The target was a MarR family transcriptional regulator from Cypionkella sp., a protein of the winged helix-turn-helix kind.

Target sequence: MSVSKWQGYSAEVSKRLQSGGYSADSATALLNFDAEMFRLMRSIVKGELPAQLMTEMGQGLEFAQFQALTAIMRLQGGIGGRDPQEATVGMVATELNVDPSRASRIVSDLIGAGLVRRDVSQSDGRKSILNLTHSATALLLAFRDLKWAKTMQVFADWTEAEILSFSQLFLRYNDGMRAAYPSRE

Starting minibinder, 71 residues: DDPDALTDEQMQEVMDFIALMYKNGDSGLTPEQFEYVKDAWDAYKNGEDTGLSDYELEYLILFTFFRILLQ

The site centred on a helical stretch of the target where the hydrophobic F38, M41, I44 and V45 lay among the charged D34, R39, R42 and K46, with M177 and Y181 nearby. The binder laid its third helix across this surface, and its N-terminal loop reached R42 and K46. None of these binders was made or tested, and all the structures and binding effects are predictions.

## Candidate 1: E58L

E58, in the binder's third helix, rested against the target's F38 and R42 and formed a salt bridge with that arginine. Introducing E58L brought a large decline in predicted binding. The variant could not be placed on the target with confidence, so its contacts were unknown. Leucine is greasy enough for F38 but cannot pair with a positive charge, which was probably what mattered.

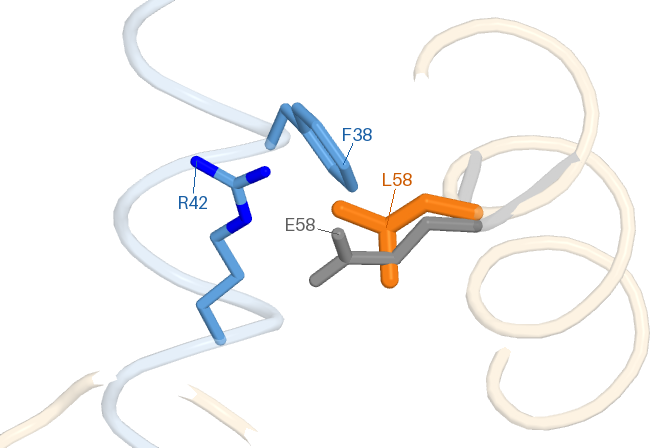
E58L laid onto the earlier design's pose near F38 and R42, with the old side chain gray, the new one orange and target residues blue. Each close-up shows one of several predicted models, with close polar atoms joined by dashes; some don't hold up in repeat predictions, and the text doesn't count them.

## Candidate 2: Y59K

Next door, the binder's Y59 hydrogen-bonded to the target's D34 and lay against D34 and F38. There was reason to expect that Y59K made binding neither stronger nor weaker. The lysine formed a salt bridge with D34, hydrogen-bonded to the target's Y9 and still touched F38. It seemed a fair trade for the ring, and the starting design stayed in place.

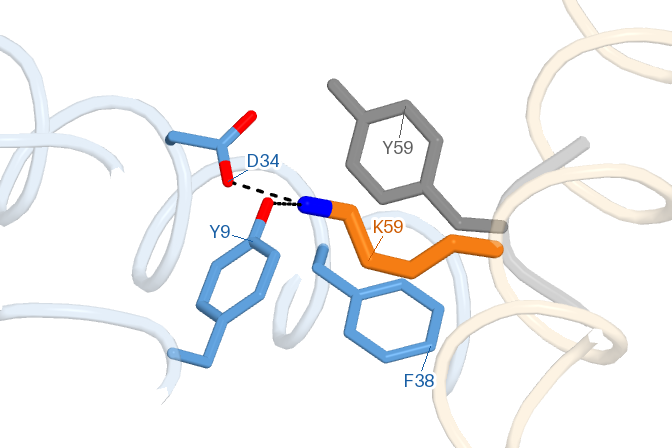
Y59K beside the target's Y9, D34 and F38.

## Candidate 3: E58K

This mutation reversed the charge of the binder glutamate that touched the target's F38 and paired with R42. With E58K in the binder, predicted affinity fell steeply. Again no reliable pose emerged. Lysine would be expected to repel R42, but neutral leucine had also fared badly, so losing the acid was the simplest explanation for both.

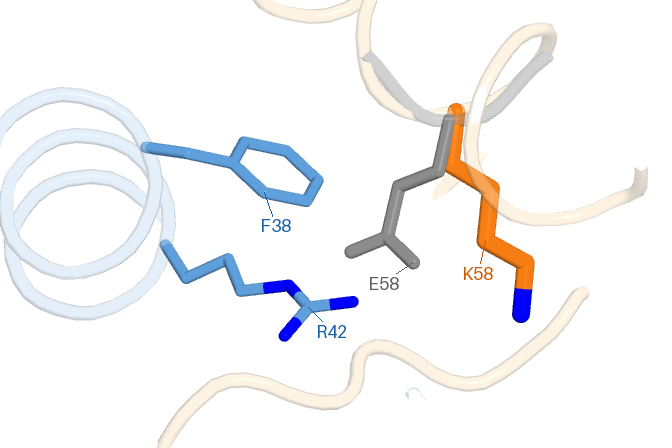
E58K laid onto the earlier design's pose, with the target's F38 and R42.

## Candidate 4: G28W

G28 sat in a binder loop and only grazed the target's S183 and R184. Where G28W was made, modelled affinity was roughly preserved. The tryptophan merely brushed R184, while the binder's L29 gained a backbone hydrogen bond to R184 and its L20 met the target's V98. The big ring apparently found no pocket to fill, and it was not kept.

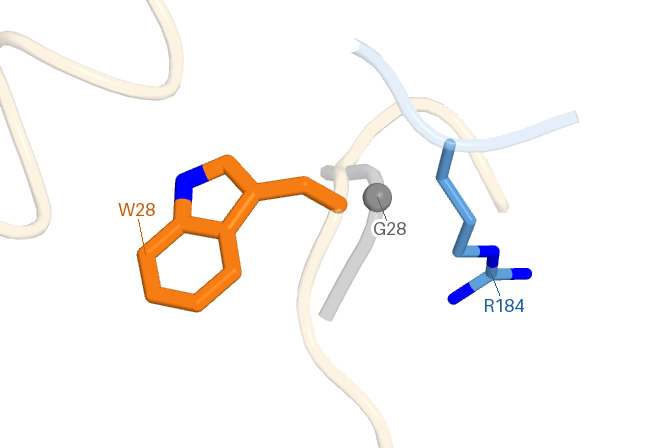
G28W near the target's R184, with the old binder laid onto the new pose.

## Candidate 5: L20R

L20, in the binder's first helix, made only glancing contact with N97 in a target loop. Introducing L20R gave an improvement in predicted binding. The arginine hydrogen-bonded to the backbone of N97, and a long hydrogen-bond donor plausibly suited this loop better than leucine did. The binder's V14 also met the target's V45, and its F66 moved from I44 and V45 to M37 and M177. This became the best design so far.

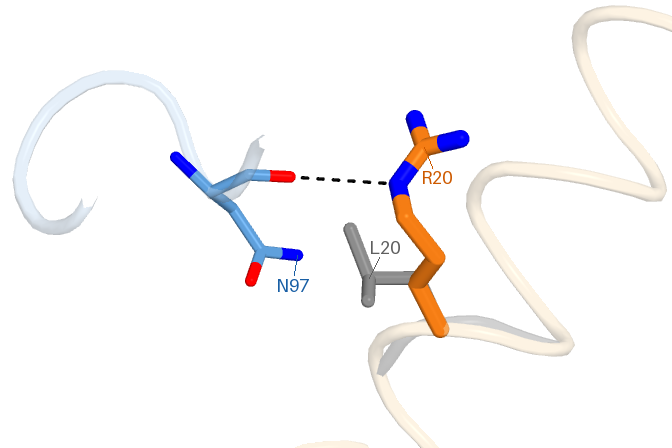
L20R and the target's N97, with the old binder laid onto the new pose.

## Candidate 6: F63G

F63, in the binder's third helix, pressed against the target's M177 and Y181. There was reason to expect that F63G made binding weaker. Glycine kept no lasting contact, and the binder's R67 lost Y181 while its F66 lost M37 and M177. A few contacts appeared elsewhere, but they apparently could not make up for stripping the ring from this hydrophobic patch.

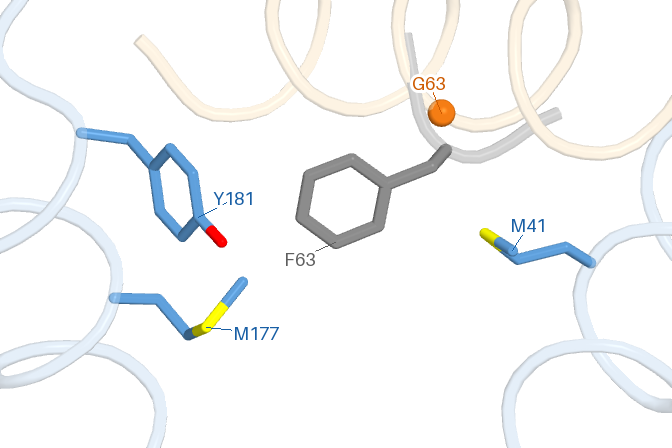
F63G with the target's M41, M177 and Y181.

## Candidate 7: G28E+F63I

The binder's G28 skimmed the target's P182, S183 and R184, while its F63 covered M177 and Y181. When the binder carried G28E+F63I, its computed affinity dropped sharply. The glutamate touched and hydrogen-bonded to S183, and the isoleucine held M177 but not Y181. Losing Y181 was a plausible cause, though the glutamate's share could not be separated out.

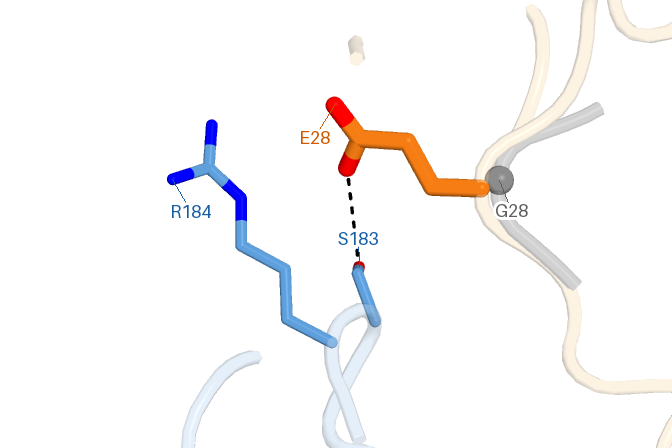
G28E near the target's S183 and R184, with the old binder laid onto the new pose.

## Candidate 8: F63M

Here the binder's ring on the target's M177 and Y181 gave way to a flexible hydrophobic chain. Where F63M was made, predicted affinity slipped. Methionine reached M177 but missed Y181, and the binder's F66 and L70 both came off M177. Every replacement for F63 had lost Y181, which suggested that the position needed the breadth of an aromatic ring.

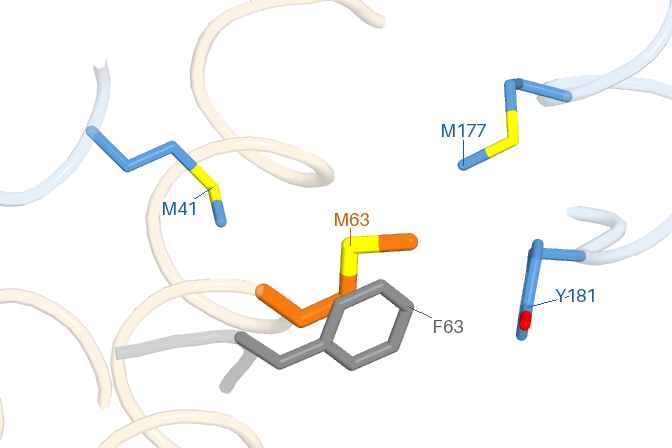
F63M with the target's M41, M177 and Y181.

## Candidate 9: V14M+W41Y

V14, in the binder's first helix, leaned on the target's V45, while W41 in its second helix had no consistent target contact. Introducing V14M+W41Y produced a large decline in modelled binding. Methionine still met V45 and tyrosine stayed off the target, but the binder's F66 and L70 lost M177. The mutated residues' contacts did not explain the drop. Either mutation may have disturbed the binder's own packing.

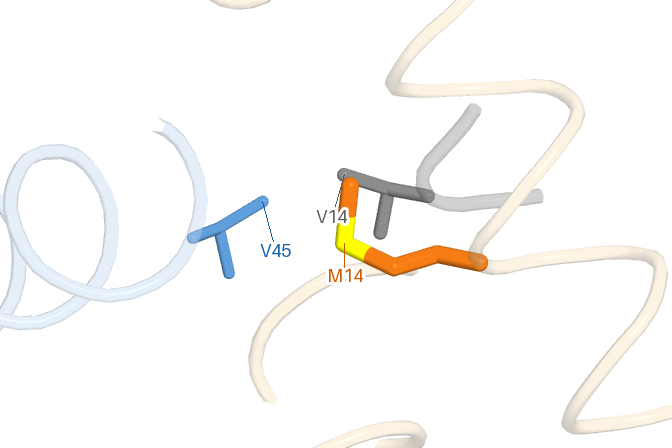
V14M against the target's V45.

## Candidate 10: M21Q+Y36F

The binder's M21 just brushed the target's N97, and its Y36, in the second helix, made no regular contact. There was reason to expect that M21Q+Y36F left binding about as strong as before. Neither new residue settled on the target, so little seemed to have been lost or gained. L20R remained the only mutation carried forward.

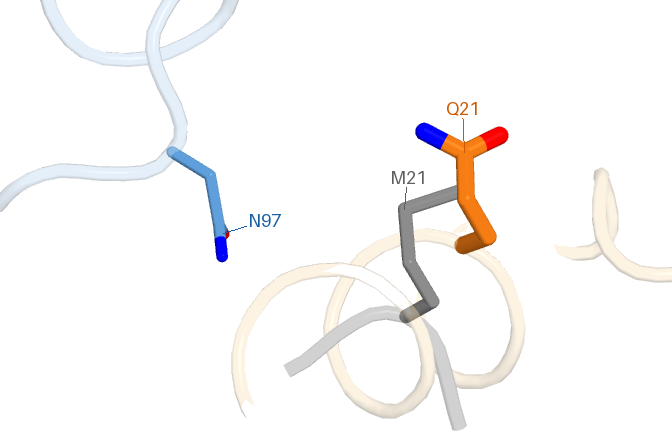
M21Q near the target's N97.

## Candidate 11: Q10N+L70Y

The binder's Q10 lightly touched the target's V45 and K46. Its L70, late in the third helix, rested on M177 and made a backbone hydrogen bond to R178. With Q10N+L70Y in the binder, predicted affinity fell. Asparagine only grazed K46, and tyrosine only grazed R178, giving up both of leucine's interactions. The rigid ring may have fitted poorly, although neither mutation was tried alone.

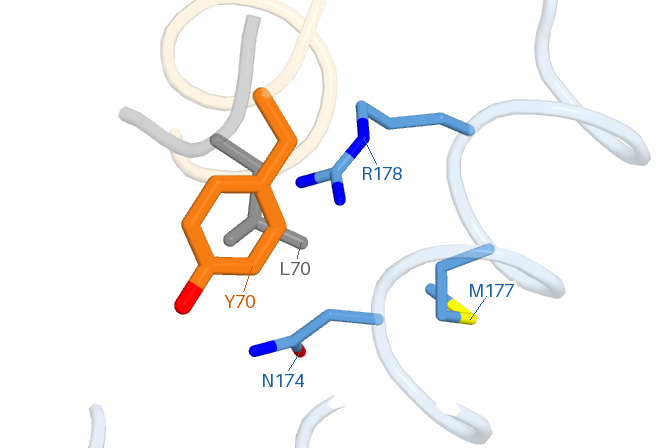
L70Y with the target's N174, M177 and R178.

## Candidate 12: R67E

R67, in the binder's third helix, lay along the target's Y181. Where R67E was made, computed affinity declined. The glutamate still touched Y181, so the cause was not obvious from contacts alone. Arginine can interact favorably with an aromatic face and donate hydrogen bonds, as it had to the target's P182 backbone in the starting design. Glutamate offers neither, which may have been the cost.

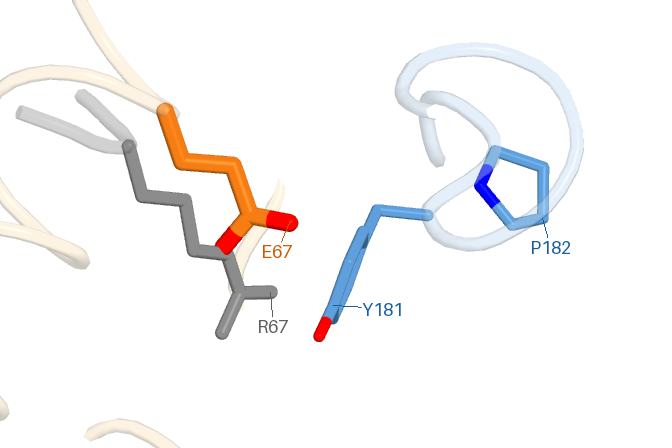
R67E beside the target's Y181 and P182.

## Candidate 13: F17S

F17, a turn away from R20 in the binder's first helix, was barely in contact with the target's N97. Introducing F17S improved predicted binding. S17 made a backbone hydrogen bond to N97, R20 gained contact with the target's V98, and the binder's F66 returned from M37 and M177 to I44 and V45. Removing the bulky ring probably let the helix sit closer to the loop. F17S joined L20R in the best design so far.

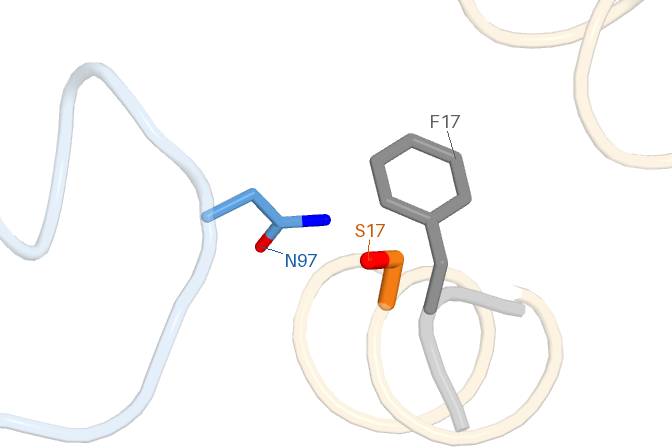
F17S and the target's N97.

## Candidate 14: M21F+L70R

The binder's M21 now rested on the target's N97, and its L70 on N174, M177 and R178. There was reason to expect that M21F+L70R made binding stronger. Phenylalanine kept the N97 contact, while arginine held M177 and R178 and added a hydrogen bond to N174. A flexible chain with a polar tip may have fitted where tyrosine had not, but the gain could belong to either mutation. Both were carried forward.

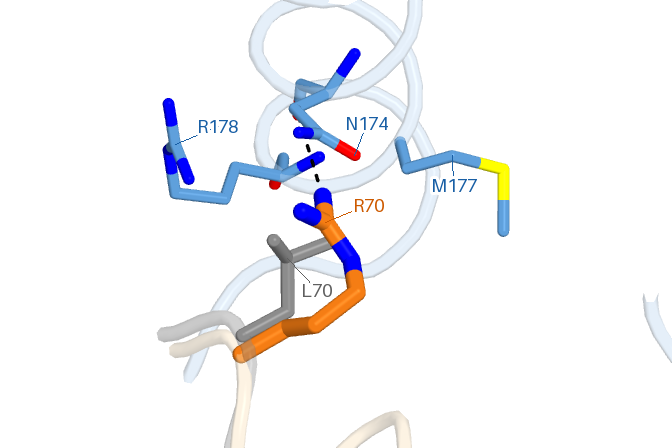
L70R with the target's N174, M177 and R178.

## Candidate 15: D2I

D2, in the binder's N-terminal loop, formed a salt bridge with the target's R42. When the binder carried D2I, its predicted affinity fell a long way. Isoleucine found no stable contact with the target. As at position 58, an acidic partner of R42 had been removed, suggesting that this arginine needed pairing from both the loop and the helix.

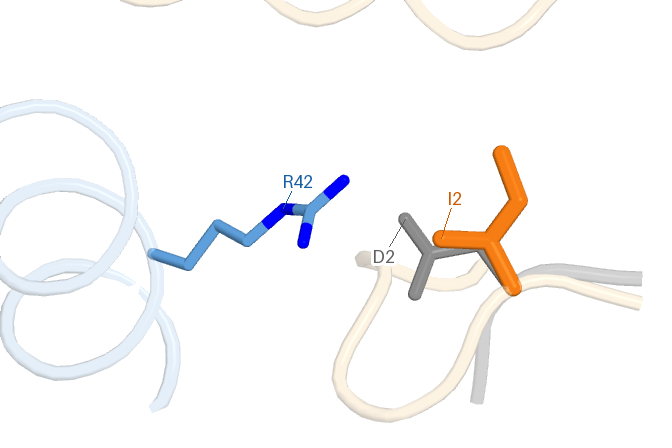
D2I near the target's R42.

## Candidate 16: D4Y

In the same binder loop, D4 made a salt bridge with the target's R39 and a backbone hydrogen bond to K46. Where D4Y was made, modelled affinity dropped steeply. The tyrosine lay against R39, but both polar interactions were gone. On such a positively charged surface, a ring was probably a poor substitute for a small acid.

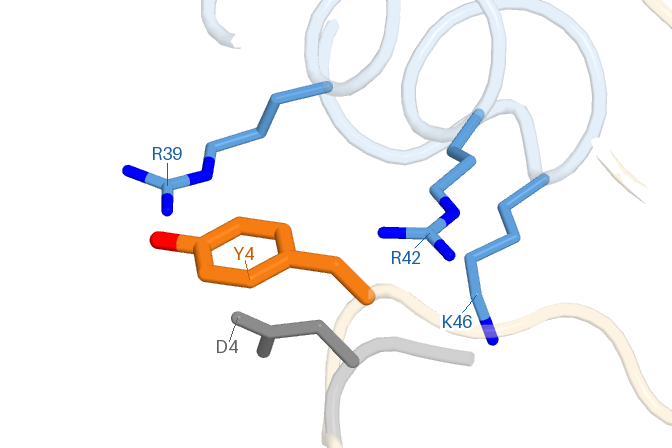
D4Y with the target's R39, R42 and K46.

## Candidate 17: L6F

The binder's L6, also in that loop, nestled against the target's R42, V45 and K46. Introducing L6F brought a large decline in predicted binding. Phenylalanine touched the same residues, but the binder's V14 lost V45 and its L62 lost the target's M41. The larger ring may have wedged neighboring parts of the interface apart, and the leucine was retained.

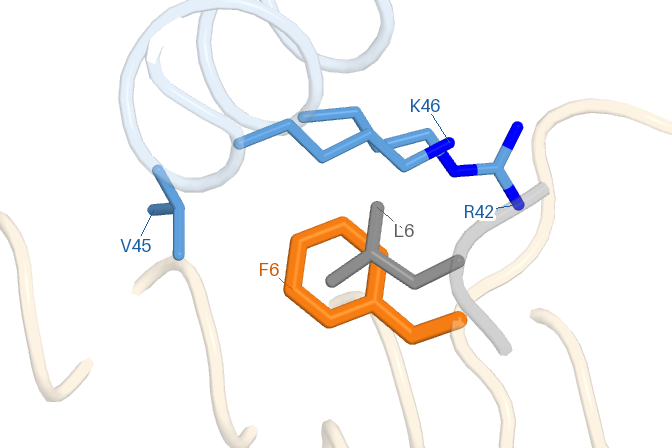
L6F against the target's R42, V45 and K46.

## What this target wants from a binder

The best design overall was candidate 14, which carried F17S+L20R+M21F+L70R. It had a confidently modelled interface and was predicted to bind far better than the starting design.

Final sequence: DDPDALTDEQMQEVMDSIARFYKNGDSGLTPEQFEYVKDAWDAYKNGEDTGLSDYELEYLILFTFFRILRQ

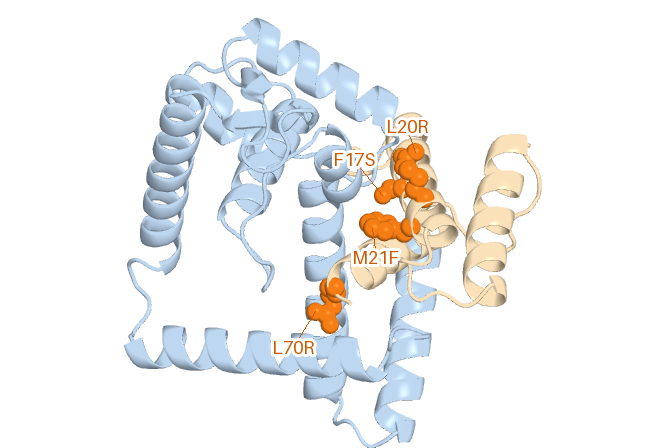
The whole final complex, with the target pale blue, the binder pale orange and the side chains that differ from the start as orange spheres.

The predictions favored acids facing the target's basic patch: the binder's D2 and E58 for R42, and its D4 for R39. They also favored a closely fitted hydrophobic centre, with leucine at binder position 6 against V45 and phenylalanine at 63 spanning M177 and Y181, backed by arginine at 67. The binder's Y55, L62, F65 and F66 covered much of the target's F38, M41, I44 and V45, though they were never varied. Position 59 accepted tyrosine or lysine, both able to bond with the target's D34.

The predicted gains came around the edges. Facing the target's N97 loop, the models preferred a small serine at binder position 17 and a long hydrogen-bond donor at 20. Phenylalanine at 21 and arginine at 70, the latter reaching the target's N174, were supported only as a pair.

The predictions argued against removing any of those acids, reversing the charge at 67, giving up the ring at 63 or enlarging L6. Extra bulk at a marginal contact, as with G28W, brought no clear predicted benefit.